# Nanobody variants against ribose 5-phosphate isomerase B

The surface that this nanobody covers on ribose 5-phosphate isomerase B from Bacillota comprises a stretch of β-strand and parts of the neighbouring helices and loops. It mixes charged side chains with aliphatic and aromatic ones. All structures and binding effects described here are computed, and none is measured.

Target sequence: MRKIGLGADHGGYELKEKIKKYLNEKGYELKDYGTFSKDSVDYPDFAKLVAEGVVNKEVDCGMIFCGTGIGISIAANKVKGIRCANLSDTYSAAKSVEHNNCNMIALGGRTVGEEIAYTIVDAYLSAKFEGGRHQKRVDKIMKIEEE

Starting nanobody: QVQLQESGGGLVQAGGSLRLSCAASGRTFSALSLGWYRQAPGKEREFVATINYFGKTNYADSVKGRFTISRDNAKNTVYLQMNSLKPEDTAVYYCAALVGVLVSSRPLRPSDMDYWGQGTQVTVSS

Numbering is sequential along each chain and follows no antibody scheme. Each trial makes one swap in the running best and is compared with it.

## CDR3 along the target strand

In trial 1, the complex between the target and the V101Y variant is predicted to be less tight than that of the running best. In CDR3, V101 forms a main-chain hydrogen bond with target D32 and rests against target F36. Tyrosine keeps the bond but lies against D32 instead of F36, suggesting that the ring fits poorly where valine meets the aromatic surface.

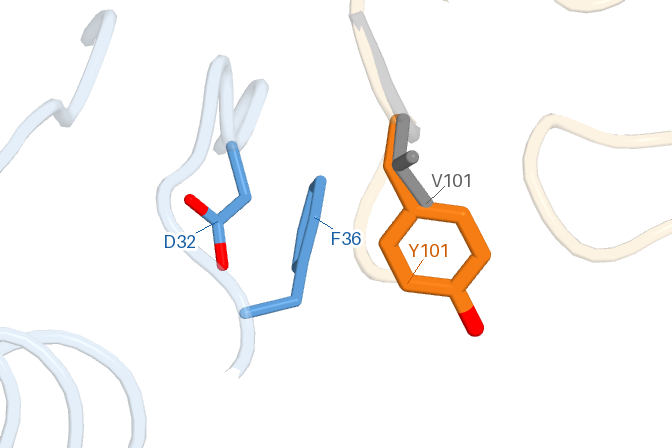
V101Y beside target D32 and F36, with the old side chain in gray, the new one in orange and target residues in blue. Each close-up shows one of several predicted models, with close polar atoms joined by dashes; the text counts only contacts that most of the models share.

In trial 2, the modelling indicates that V99L severely compromises binding. V99, also in CDR3, hydrogen-bonds through its backbone to target K31 and nestles against target Y33 and E58. The variant cannot be placed reliably, so its contacts are unknown; the longer leucine may overfill the space.

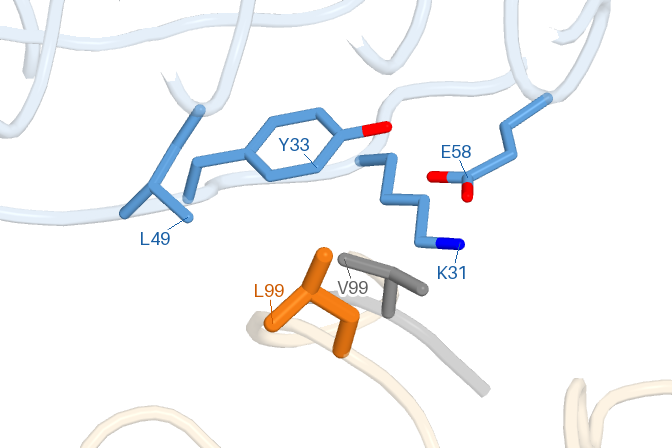
V99L with target K31, Y33, L49 and E58.

## CDR1 and the C-terminal part of CDR3

Carrying A31V in trial 3, the binder forms a predicted interaction that roughly matches that of the running best. Both alanine and valine at this CDR1 position touch target L49, and the extra methyl groups seem to add little. Alanine is retained.

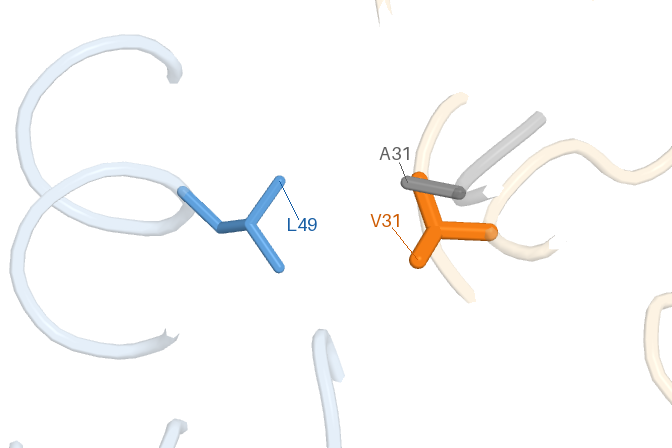
A31V beside target L49.

In trial 4, P110E is predicted to render the binder more potent at binding the target. Neither residue at this CDR3 position makes a lasting target contact, and binder L102 loses its contact with target E29. The contacts do not explain the gain, which might reflect altered loop flexibility or charge. P110E is carried forward.

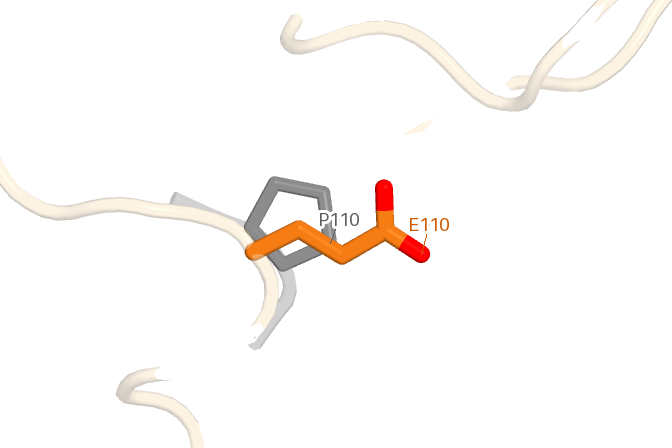
P110E, with no target residue near enough to be drawn.

In trial 5, the Y115I variant is modelled to bind far less tightly than the running best. Y115, at the end of CDR3, lies against target E58 and hydrogen-bonds to it. Isoleucine holds no stable contact with the target, presumably because it lacks both the reach and the hydroxyl of tyrosine.

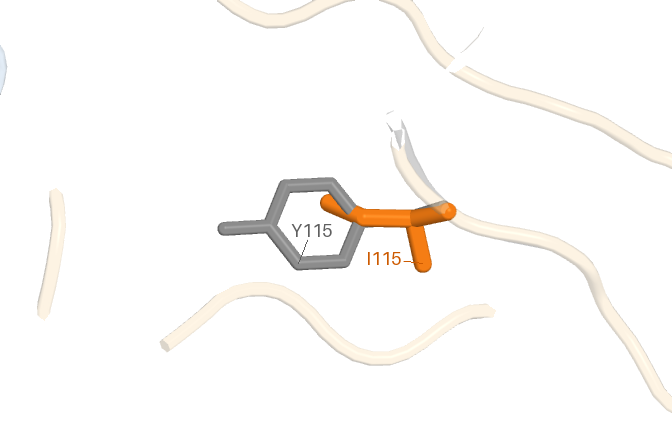
Y115I, with the old binder superimposed on the new pose and no target residue close enough to show.

In trial 6, the calculations suggest that R27Y greatly weakens binding. In CDR1, R27 forms salt bridges with target E52 and E58, leans on E52 and hydrogen-bonds to the backbone of target L49. Tyrosine keeps a bond to that backbone and rests on L49, but the salt bridges disappear. A neutral ring appears to be a poor substitute for a positive charge beside these glutamates.

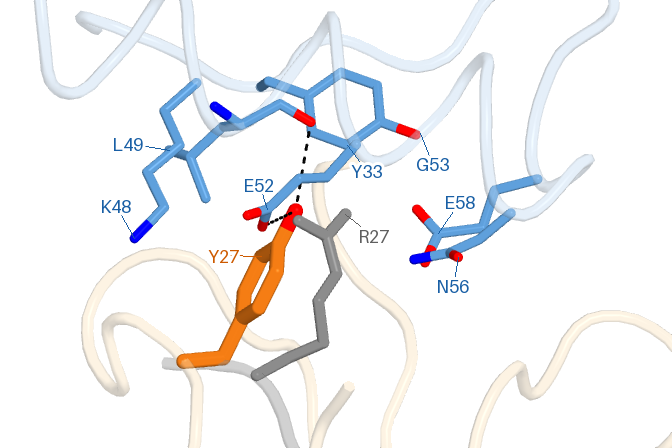
R27Y among target residues including L49, E52 and E58.

With D114E in trial 7, the binder is expected to form a stronger interaction than the running best does. Either acid at this CDR3 position forms a salt bridge with target K31 while sitting against the similarly charged target E58. The contacts are of the same kind, so the cause is uncertain; the extra methylene may let the carboxylate balance attraction and repulsion better. D114E joins P110E in the running best.

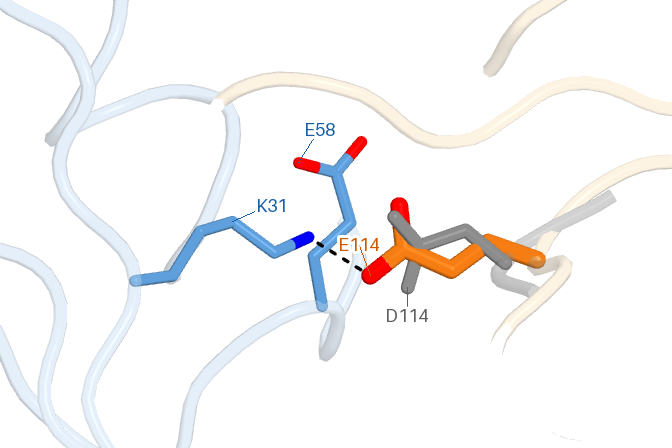
D114E with target K31 and E58.

## The N-terminal part of CDR3

In trial 8, G100W makes the nanobody a much less potent binder in the prediction. Binder G100 only grazes target K31, D32 and Y33, and the tryptophan variant has no dependable bound arrangement. Because the flanking residues hydrogen-bond to the target strand, there may be no room for an indole, or the loop may need the backbone freedom of glycine.

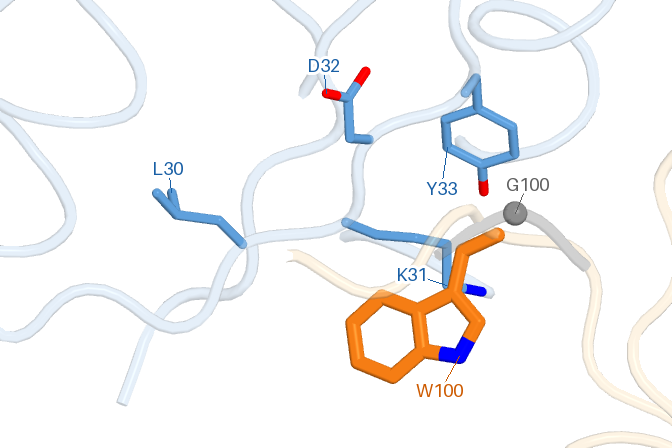
The G100W variant overlaid on the earlier design's pose, with target L30, K31, D32 and Y33.

In trial 9, the computed complex of the S104V variant is tighter than that of the running best. Neither serine nor valine contacts the target persistently, leaving the gain unexplained by contacts. Valine favors an extended backbone and might steady the adjacent segment that pairs with the target strand. S104V is kept alongside P110E and D114E.

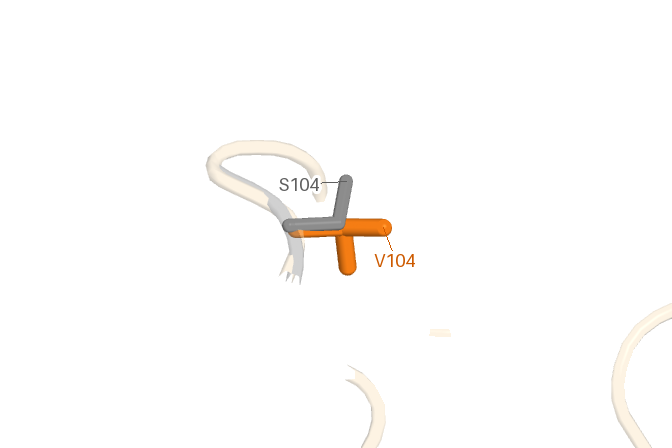
S104V, with no target residue within drawing range.

In trial 10, the modelling indicates that V103A sharply reduces binding. Binder V103 sits against target K20 and L30 and shares a main-chain hydrogen bond with L30. The alanine variant's placement is too uncertain to assign contacts. A plausible reading is that the valine methyl groups supply nonpolar packing that holds this end of the pairing in place.

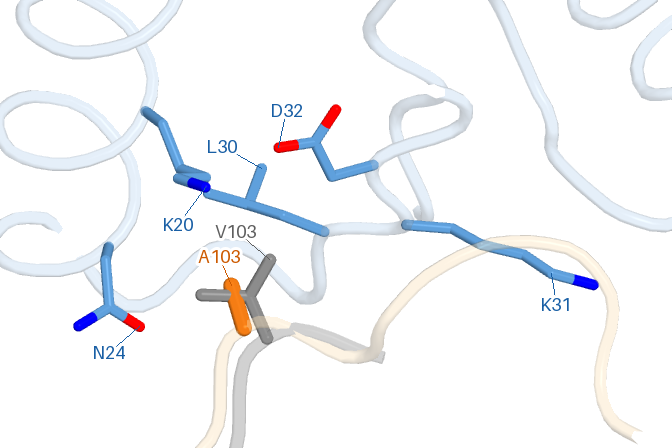
V103A with target K20, N24, L30, K31 and D32.

Carrying V101A in trial 11, the binder has a weaker predicted interaction than the running best. Alanine preserves both the backbone bond to target D32 and contact with target F36, but probably covers less of the ring. Together with V101Y, this suggests a preference for a medium-sized nonpolar side chain.

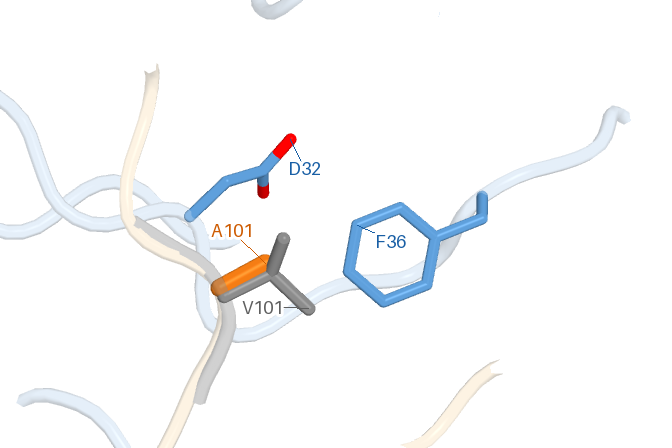
V101A beside target D32 and F36.

## CDR2 and CDR3 near the target loops

In trial 12, F54Y is predicted to render the binder less potent. This CDR2 residue meets target F36 as either phenylalanine or tyrosine, so the contacts offer no clear cause. The added hydroxyl may be costly to accommodate in nonpolar surroundings.

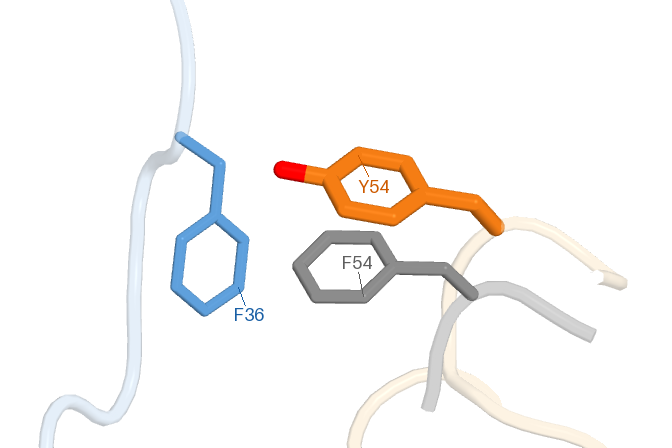
F54Y next to target F36.

Trial 13 repeats G100W, now with S104V present, and the modelled complex is far less tight than that of the running best. The light contact of glycine with target K31, D32 and Y33 again gives way to an unresolved binding mode. Tryptophan thus seems poorly tolerated in either background.

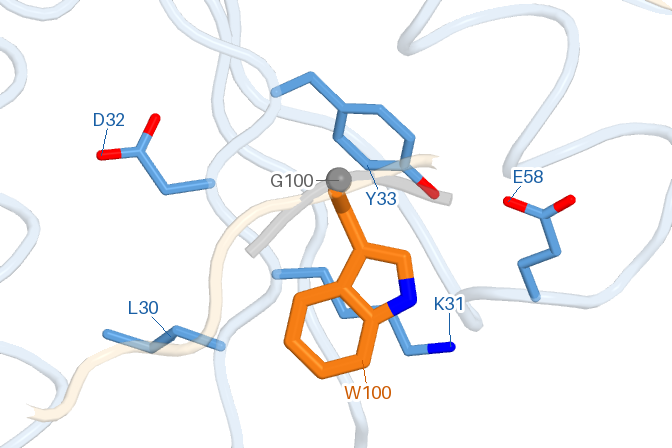
G100W with target L30, K31, D32, Y33 and E58.

In trial 14, Y53V appears about neutral for computed binding. Both tyrosine and valine at this CDR2 position contact target F36, implying that a smaller nonpolar group can stand in for the ring. The running best keeps tyrosine.

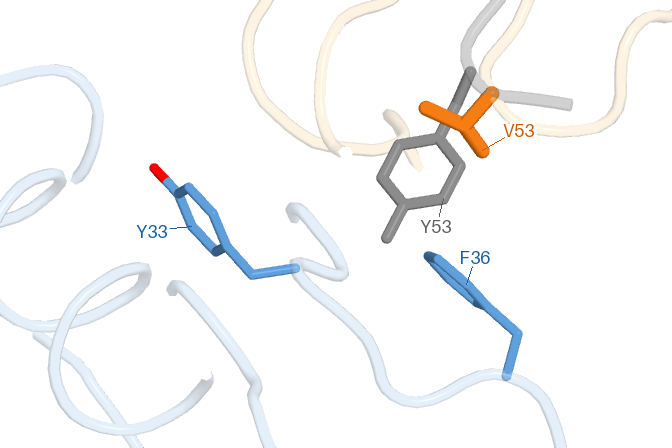
Y53V with target Y33 and F36.

With Y115F in trial 15, the binder's predicted interaction is far weaker than that of the running best. Phenylalanine loses the hydrogen bond to target E58 and only brushes that residue, and binder V99 also loses its contact with E58. Since the swap removes only the hydroxyl, this result and Y115I point to the hydrogen bond as important, perhaps for positioning E58 against the binder.

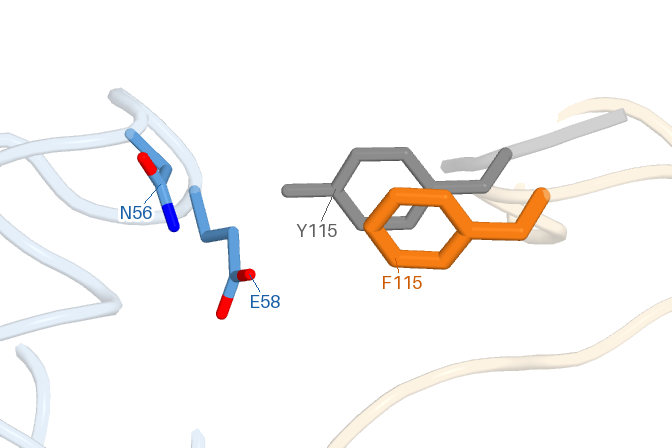
Y115F with target N56 and E58.

## The interface as a whole

The best design overall carries S104V, P110E and D114E. It is predicted to bind far better than the starting nanobody, and its interface is modelled with confidence.

Final nanobody: QVQLQESGGGLVQAGGSLRLSCAASGRTFSALSLGWYRQAPGKEREFVATINYFGKTNYADSVKGRFTISRDNAKNTVYLQMNSLKPEDTAVYYCAALVGVLVVSRPLRESDMEYWGQGTQVTVSS

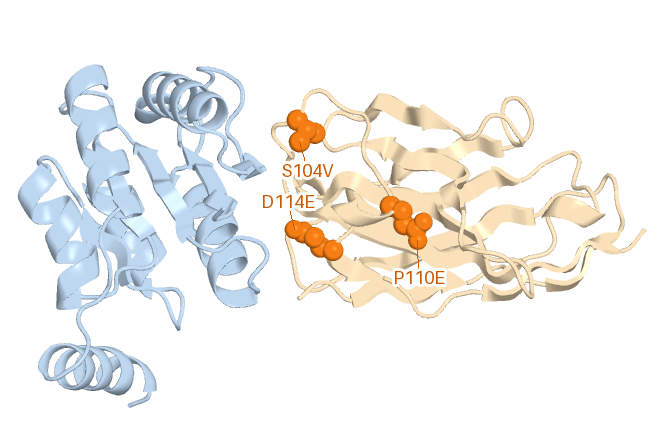
The final complex, with the target in pale blue, the binder in pale orange and side chains that differ from the start as orange spheres.

The predictions favor a CDR3 whose backbone hydrogen-bonds along target L30 to D32, with valines at binder positions 99, 101 and 103 and glycine at 100. For the charged part of the surface, they favor binder R27 against target E52 and E58, the hydroxyl of binder Y115 directed at E58, and glutamate over aspartate at binder position 114, facing target K31. Against target F36, phenylalanine is preferred to tyrosine at binder position 54. Binder positions 31 and 53 each tolerate valine, while V104 and E110 are favored without steady contact with the target.

The changes to avoid most, by these predictions, are enlarging binder position 99 or 100, trimming V103, replacing the charged R27 with a neutral ring and removing the Y115 hydroxyl. Exchanging V101 for the smaller alanine or the larger tyrosine carries a lesser but clear predicted cost.